# Substitutions in a nanobody directed at peptide deformylase

The starting design was a nanobody (VHH) modelled against peptide deformylase from Planctomycetota. All structures and binding outcomes described here were computed rather than measured.

Target sequence: MPVDPSTLAVVTYPAPILRTRSTPVEGITDEVRAVALRMIELMFASDGIGLAANQVGLPWRLFVAHVPASDDPDDPRSPESDTPTATGAPTVYINPVLSDPERDLTPMEEGCLSLPEIHGEVRRPSQITITALDLQGRRFTQRGAGLLARCWQHEVDHLEGVLILDRMTPASRLRNRARVRDLEDGAQGRPS

Starting design: QVQLQESGGGLVQAGGSLKLSCTASGLLSSFYATGWFRQIARKKREFVASIFRRGGSTNYLDSVKGRFIISRDDAKNTLYLQMNSLKPEDTAVYYCAAASINWGIRMSAFYQYWGQGTQVTVSS

Folding the sequences together gives this model.
């Protein structure tokens, strides 16, 4: 039964799909293309820079991202380097695989569209390589750094059922305990 | 293009109070978060406080928690920072900022719109 893209919406923790390991996309059909394009729309509508299929209720190994360029001298980002830190346009990643992480872990704040008002420090490699299929089924490999590399790792975690709740520092977990409980309680006690 | 404008800075003795205001040419309630940063010369802008668009949850730099209060008046389209029990180390240029990226709130990189800043000087 084909997915109707108009029915997709960002789901919030503790929805079970967020803890589900996704399965590979076996064919890049018109349905897959339509879902990917709808996910880009939802990402922008929610002010996000990345969105995984799990976050719209689908157990597909697919995510979309757009990490904007920035001229801010405190955090410049560019899509135009050998190791970009931004994307030039919204990008679709189908069946992504990460490889060759830098050994040094860099702390940075992360948030998640499925964890409203939750932000925490997460340590990740500052550079990494991604291999994926595009919407035409063509395989590509790209090295990235900075926020782009961080976004890739965050979104691939979603495909494994991993949330920043699992990765954030103990201090960040403590700071967010009340909000996490509110999300869990709202899901259990809220009438439809 | 949203433009932000701070006011309310000045010179104050340690232990004193100031209230900063920020107005905008567009609706502050349309941003994911709005907040305050401060900068000492030649350093990166330091996060001070932020408030989310809906729900009104607030976040603070640890060293100002309990002394500073961020608030937003949607009817007046104004963001405030009430600064109490001021210390000489609070001396900085204070910037109002607005974020349209839902990723983080404590780094300047997540804020796309900035005011020109207002100087706060706390004398000992």
């Amino acid at each position: 039964m084909p997915v109707d893209p108009s029915t997709l919406a960002v789901v919030t923790y503790p929805a079970p799909i967020l803890r589900t390991r996704s399965t590979p996309v076996e064919g890049i059909t018109d349905e897959v293309r339509a879902v990917a394009l709808r996910m880009i729309e939802l990402m922008f509508a929610s002010d996000g820079i990345g969105l995984a299929a799990n976050q719209v209720g689908l157990p597909w190994r697919l995510f979309v991202a757009h990490v904007p360029a920035s001229d801010d001298p405190d955090d410049p980002r560019s899509p135009e380097s050998d190791t970009p830190t931004a994307t030039g346009a919204p990008t679709v990643y189908i069946n992504p695989v990460l490889s060759d992480p830098e050994r040094d872990l860099t702390p940075m704040e992360e948030g998640c569209l499925s964890l409203p008002e939750i932000h925490g420090e997460v340590r990740r490699p500052s550079q990494i390589t991604i291999t994926a299929l595009d919407l035409q089924g063509r395989r590509f490999t790209q090295r990235g750094a900075g926020l782009l590399a961080r976004c890739w790792q965050h979104e691939v975690d979603h495909l494994e059922g991993v949330l920043i709740l699992d990765r954030m520092t103990p201090a960040s977990r403590l700071r967010n305990r009340a909000r996490v409980r509110d999300l869990e309680d709202g899901a259990q006690g809220r009438p439809s | 293009q949203v433009q932000l404008q701070e006011s309310g800075g000045g010179l104050v003795q340690a232990g004193g109070s100031l209230k900063l205001s920020c107005t905008a040419s567009g609706l502050l309630s349309s941003f994911y978060a709005t907040g305050w940063f401060r900068q000492i010369a030649r350093k990166k802008r330091e996060f001070v406080a932020s408030i989310f668009r809906r729900g009104g949850s607030t976040n603070y730099l640890d060293s100002v928690k309990g002394r500073f209060i961020i608030s937003r008046d949607d009817a007046k389209n104004t963001l405030y920072l009430q600064m109490n029990s001021l210390k000489p180390e609070d001396t900085a240029v204070y910037y109002c900022a607005a974020a349209s990226i839902n990723w983080g709130i404590r780094m300047s990189a997540f804020y796309q719109y900035w005011g020109q800043g207002t100087q706060v000087t706390v004398s000992s």

Numbering is sequential along each chain. The binder sat mainly on CDR3, with its Trp103 against target Ile49, Glu110, Leu147, Arg150 and His154. The loop's backbone hydrogen-bonded to target Asp47, Glu109 and Gly111. From CDR2, Phe52 and Ser57 met target Glu117, and Arg53 formed a salt bridge with target Asp47. This design served as the first lead.

## Step 1: I101T and N102H

I101T and N102H rendered the binder far less sticky in the prediction. Binder Thr101 lost isoleucine's contact with target Pro68 and only grazed Asp47 and Ile49. Binder His102 made new contacts but gave up a hydrogen bond to the target's Ser46 backbone. Either loss may have contributed, and the starting design was kept.

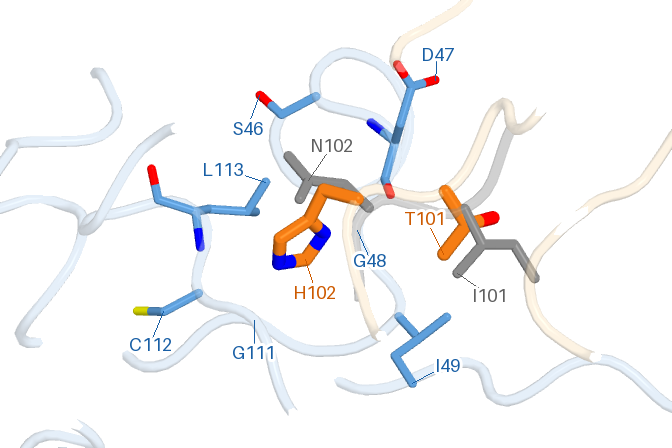
N102H and I101T near target Ser46, Asp47 and Ile49, with old side chains gray, new ones orange and target residues blue. Only one of the repeated predictions is pictured each time, with dashes for its possible hydrogen bonds; some don't hold up in repeat predictions, and the text doesn't count them.

## Step 2: F52Y and R106S

With F52Y and R106S, predicted affinity fell sharply, and the pair was dropped. Binder Phe52 had rested against target Glu117 and His119, and binder Arg106 against Glu109. Serine may have been too short to replace that packing, but the variant could not be placed reliably.

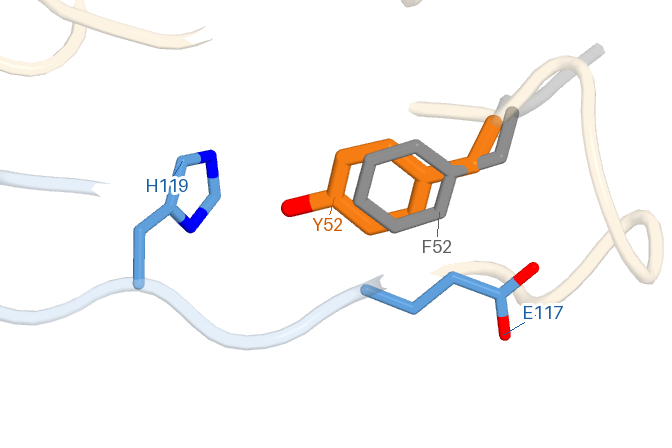
F52Y beside target Glu117 and His119.

## Step 3: F52Y and R106Y

The effect of F52Y and R106Y was to strengthen predicted binding, and this variant became the current lead. Both tyrosines preserved the earlier contacts at their positions. Binder Tyr52 added a hydrogen bond to target His119, while Tyr106 lay against the same histidine. The binder's Met107 backbone also bonded to target Glu109, although its Lys44 left target Asp74.

Because step 2 also contained F52Y, tyrosine was clearly preferred to serine at binder position 106, plausibly because its ring could span target Glu109 and His119.

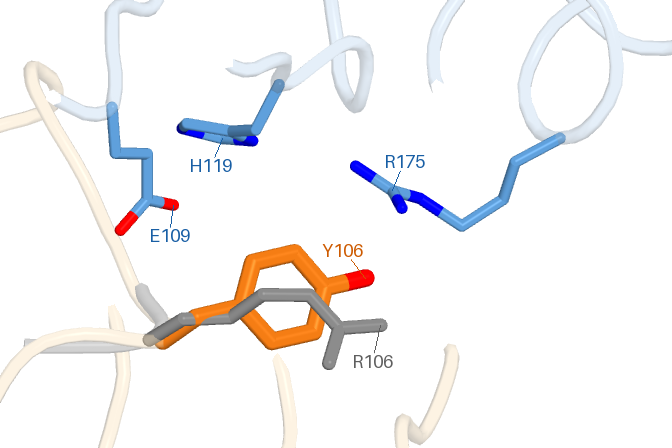
R106Y beside target Glu109, His119 and Arg175.

## Step 4: Y52H, S57D and Y106L

Following Y52H, S57D and Y106L, the binder was expected to bind far less tightly than the current lead. No dependable pose emerged. The substitutions removed both tyrosines introduced beside target His119 and put a carboxylate where binder Ser57 had hydrogen-bonded to target Glu117, so lost packing and charge repulsion were both possible causes.

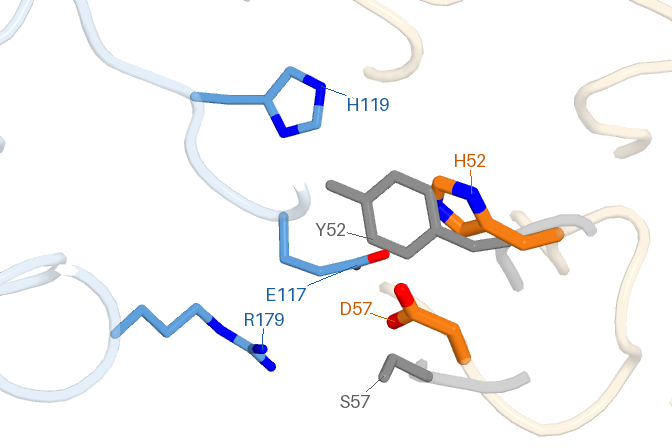
Y52H and S57D near target Glu117, His119 and Arg179.

## Step 5: S57K, I101V and N102D

S57K, I101V and N102D made the modelled binder much less adherent and left its position uncertain. In the current lead, binder Ser57 bonded to target Glu117, Ile101 touched target Ile49, and Asn102 lay against target Asp47 and Leu113. An aspartate beside Asp47 may have been repelled, although its effect was not isolated.

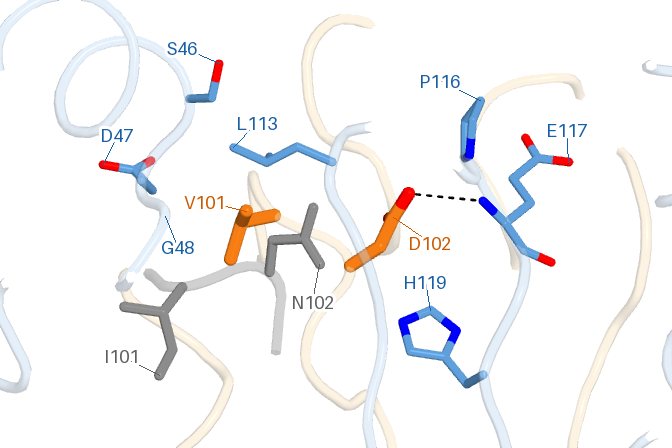
N102D and I101V near target Asp47, Gly48 and Leu113.

## Step 6: Y32N, I101K and W103H

Computed affinity dropped steeply with Y32N, I101K and W103H, and no credible complex was obtained. Binder Tyr32 had contacted target Asp47 and His119, while binder Ile101 and Trp103 both met target Ile49. Smaller or charged replacements probably suited this packing poorly.

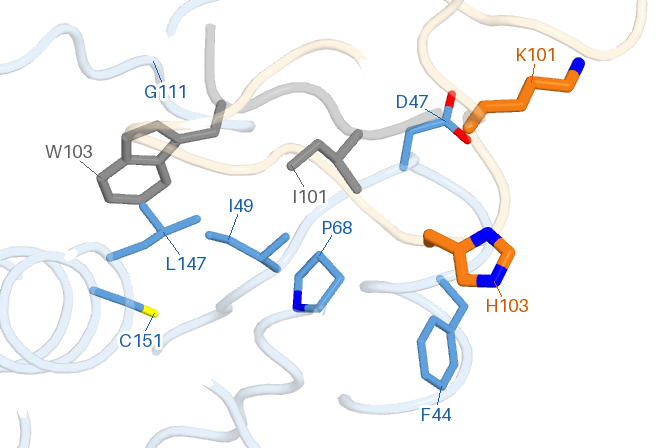
W103H and I101K, overlaid on the earlier design's pose, near target Ile49, Leu147 and Cys151.

## Step 7: N102R and Y106R

Together, N102R and Y106R greatly weakened predicted binding, leaving the new contacts unresolved. Arginine may have been too bulky for the site of binder Asn102, beside target Asp47 and Leu113. The reversion at binder position 106 removed a ring from target His119, though the starting design had accommodated arginine there.

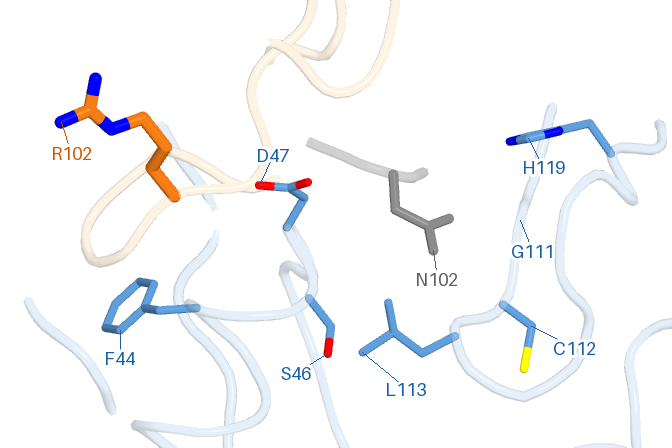
N102R, overlaid on the earlier design's pose, near target Asp47, Cys112 and Leu113.

## Step 8: R53I, Y106Q and S108D

After R53I, Y106Q and S108D, the binder was predicted to hold the target less tightly. Binder Ile53 could not maintain the salt bridge to target Asp47. Binder Gln106 kept tyrosine's contacts and hydrogen-bonded to target His119, while position 108 still made no lasting contact. Elsewhere, packing against target Ile49 and Met108 was lost, as was that of binder Tyr52 against His119. New hydrogen bonds to target Glu117 and Arg77 apparently did not compensate.

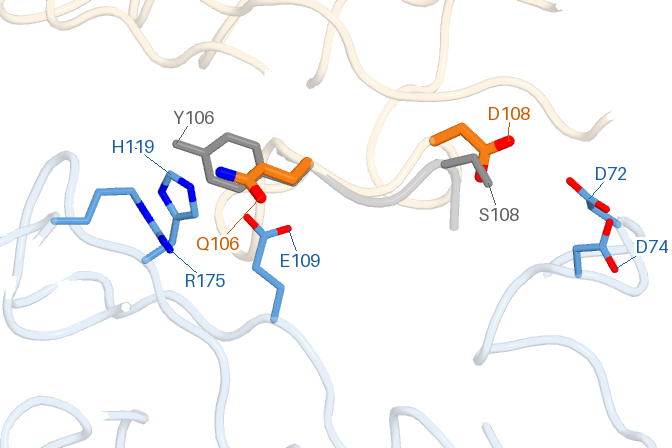
Y106Q and S108D near target Asp74, Glu109 and His119.

## Step 9: Y52N and W103N

Y52N and W103N left the binder far less sticky in the model, without a trustworthy pose. Asparagine probably could neither cover target Glu117 and His119 as binder Tyr52 had, nor fill the pocket occupied by binder Trp103.

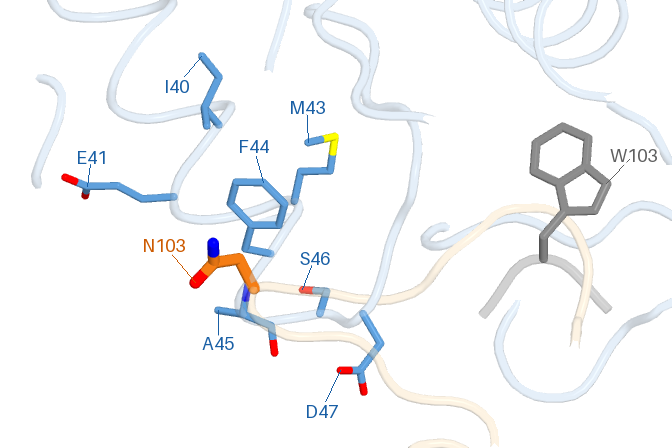
W103N, overlaid on the earlier design's pose, near target Phe44, Ser46 and Asp47.

## Step 10: Y52W and S57D

Predicted affinity was much lower with Y52W and S57D, and the binding geometry was uncertain. Tryptophan added bulk and removed the hydroxyl of binder Tyr52, a residue that had hydrogen-bonded to target His119. As in step 4, binder Asp57 may have been repelled by target Glu117, but it was never tested alone.

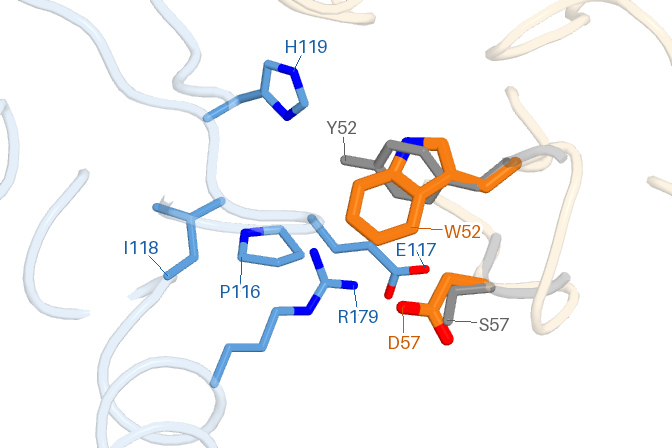
Y52W and S57D, overlaid on the earlier design's pose, near target Glu117, His119 and Arg179.

## Step 11: W103Y and I105Y

W103Y and I105Y severely weakened modelled binding and gave no reliable placement, so the step 3 design remained the current lead. Although aromatic, tyrosine may have filled the pocket of binder Trp103 incompletely. Alternatively, a ring replacing binder Ile105 may have crowded target His119.

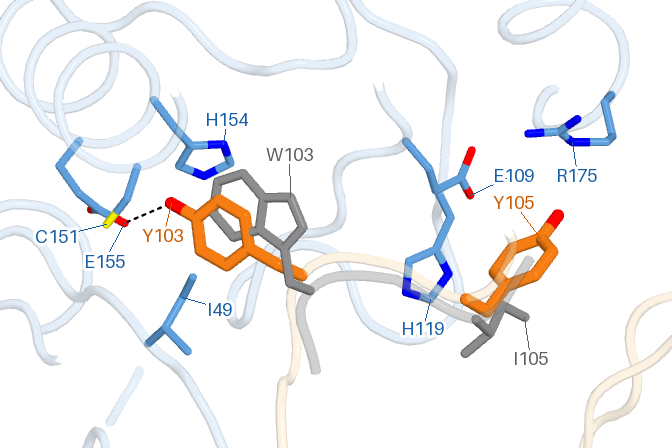
W103Y and I105Y near target Ile49, His119 and His154.

## Step 12: I101H and N102S

Following I101H and N102S, the binder was expected to bind more tightly, and both were carried forward. Binder His101 touched target Ile49 as isoleucine had. Binder Ser102 lost asparagine's packing but kept the backbone pairing with target Asp47, and added hydrogen bonds to that residue's backbone and to target His119. Binder Tyr106 also gained a hydrogen bond to target Arg175. A small polar side chain at position 102 may have let the loop settle more favorably.

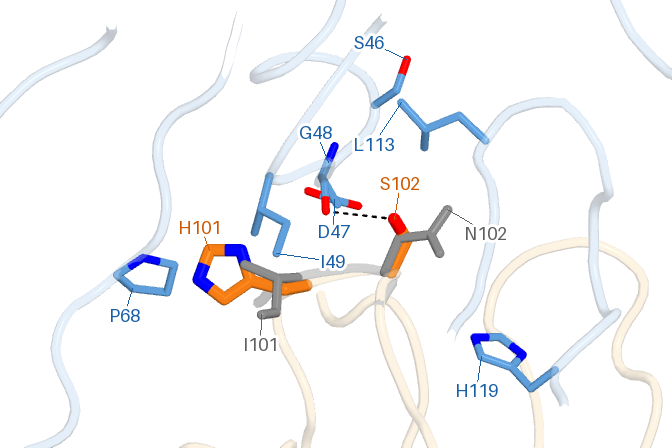
N102S and I101H near target Asp47, Ile49 and His119.

## Step 13: R54S, S57Y and H101I

R54S, S57Y and H101I rendered the binder stickier in the prediction, and this variant became the current lead. Binder Arg54 had only brushed target Glu117, whereas Ser54 hydrogen-bonded to it, taking over the former role of Ser57. The larger Tyr57 lay against target Glu117 and Arg179 and bonded to Asp182, extending the interface along a target helix. The restored binder Ile101 still met target Ile49, and Ser102 gained packing against target Asp47. The wider CDR2 footprint was a plausible, though unisolated, cause.

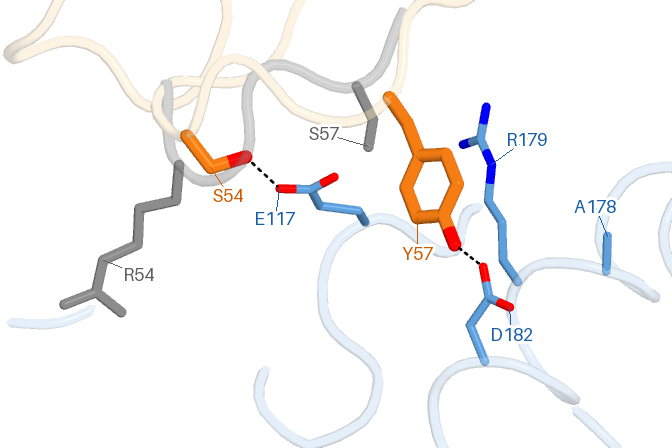
S57Y and R54S near target Glu117, Arg179 and Asp182.

## Step 14: S102N and I105P

With S102N and I105P, computed affinity fell far below that of the current lead. Binder Asn102 regained contact with target Leu113 but lost serine's additional bond to the Asp47 backbone. Binder Pro105 still touched target His119, but proline has no amide hydrogen, and its backbone bond to target Glu109 vanished, as did that of binder Met107. Disruption of this backbone network probably contributed.

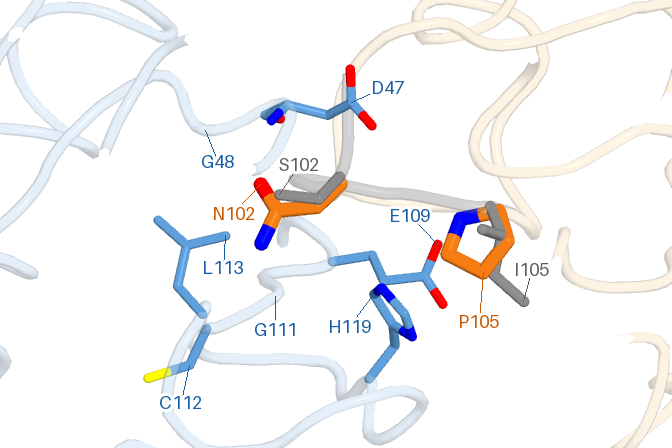
S102N and I105P near target Asp47, Glu109 and His119.

## Step 15: S102N and Y106S

The effect of S102N and Y106S was to weaken predicted binding greatly, with no well-defined pose. Binder Ser102 had bonded to target Asp47, and Tyr106 had covered target Glu109, His119 and Arg175. Earlier leads had tolerated Asn102, so the parallel with step 2 pointed toward the missing ring, without proving it responsible.

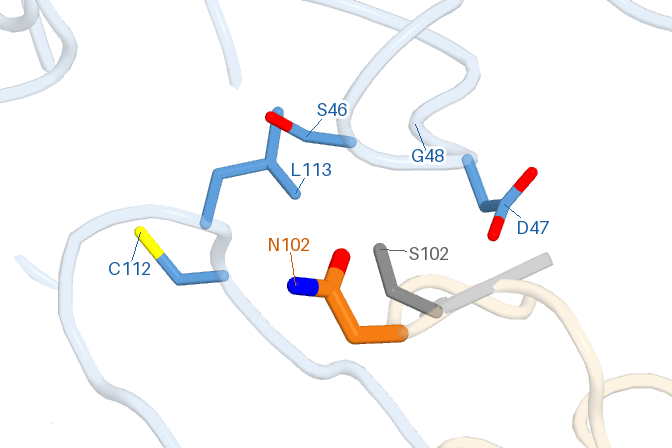
S102N near target Ser46, Asp47 and Leu113.

## Step 16: W103Q and A109K

After W103Q and A109K, the binder was predicted to bind much less tightly. Binder Gln103 kept the hydrogen bonds to target Glu109 and Gly111 and still touched Ile49 and Leu147, but no longer packed against Glu110, Arg150, Cys151 or His154. This suggested that the pocket needed filling as well as hydrogen bonding. However, binder Lys109 also lost alanine's backbone bond to target Arg77, and binder Met107 its bond to target Glu109.

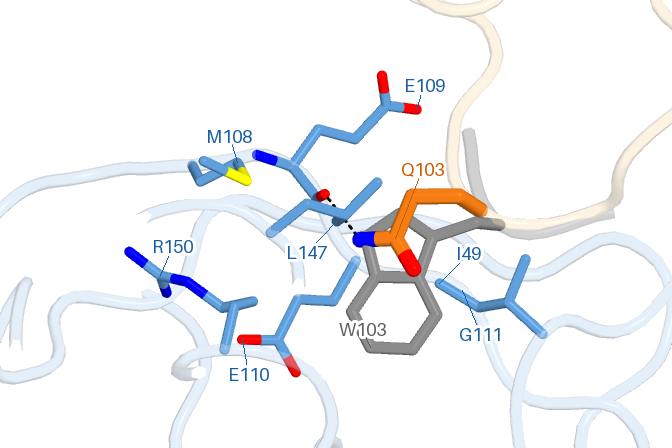
W103Q among target Ile49, Glu110, Leu147 and Arg150.

## Step 17: Y52I, R53M and I105F

Y52I, R53M and I105F made the modelled binder far less adherent, and its contacts could not be assigned. The hydrogen-bonding ring of binder Tyr52 was removed, along with the charge that had paired Arg53 with target Asp47. Binder Phe105 may also have crowded target His119, as proposed for tyrosine in step 11.

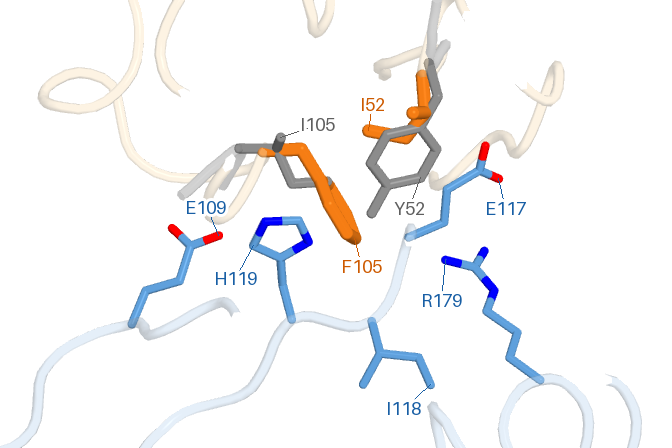
Y52I and I105F, overlaid on the earlier design's pose, near target Glu109, Glu117 and His119.

## Final design: F52Y, R54S, S57Y, N102S and R106Y

The step 13 design was the best overall, with a confidently modelled interface and far better predicted binding than the start.

Final design: QVQLQESGGGLVQAGGSLKLSCTASGLLSSFYATGWFRQIARKKREFVASIYRSGGYTNYLDSVKGRFIISRDDAKNTLYLQMNSLKPEDTAVYYCAAASISWGIYMSAFYQYWGQGTQVTVSS

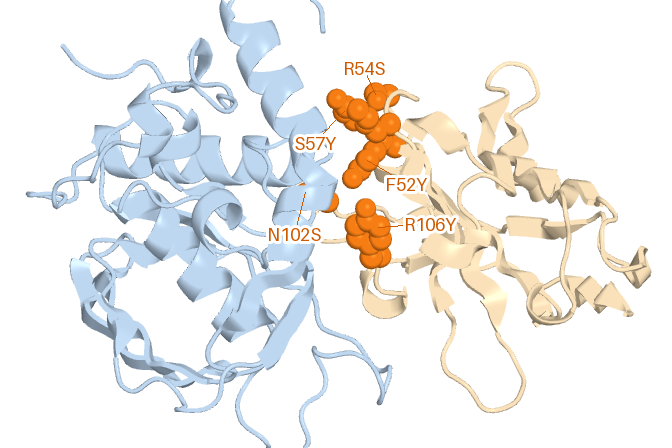
The final complex, with the target pale blue, the binder pale orange and side chains that differ from the start as orange spheres.

The predictions favored a CDR3 with tryptophan at position 103, filling the pocket lined by target Ile49, Leu147, Cys151 and His154, and a backbone able to bond to target Asp47, Glu109 and Gly111. Around it, the preferred binder carried isoleucines at 101 and 105, a small polar serine at 102 and a broad tyrosine ring at 106. In CDR2, it had Tyr52 against target His119, Arg53 paired with target Asp47, Ser54 bonded to target Glu117, and Tyr57 reaching target Arg179 and Asp182.

Because substitutions came in groups, most individual preferences remained inferences. With that reservation, the predictions disfavored binders that replaced Trp103 or Arg53, exchanged Tyr52, or carried aspartate at 57, a bulky or charged residue at 102, proline or an aromatic ring at 105, or serine at 106.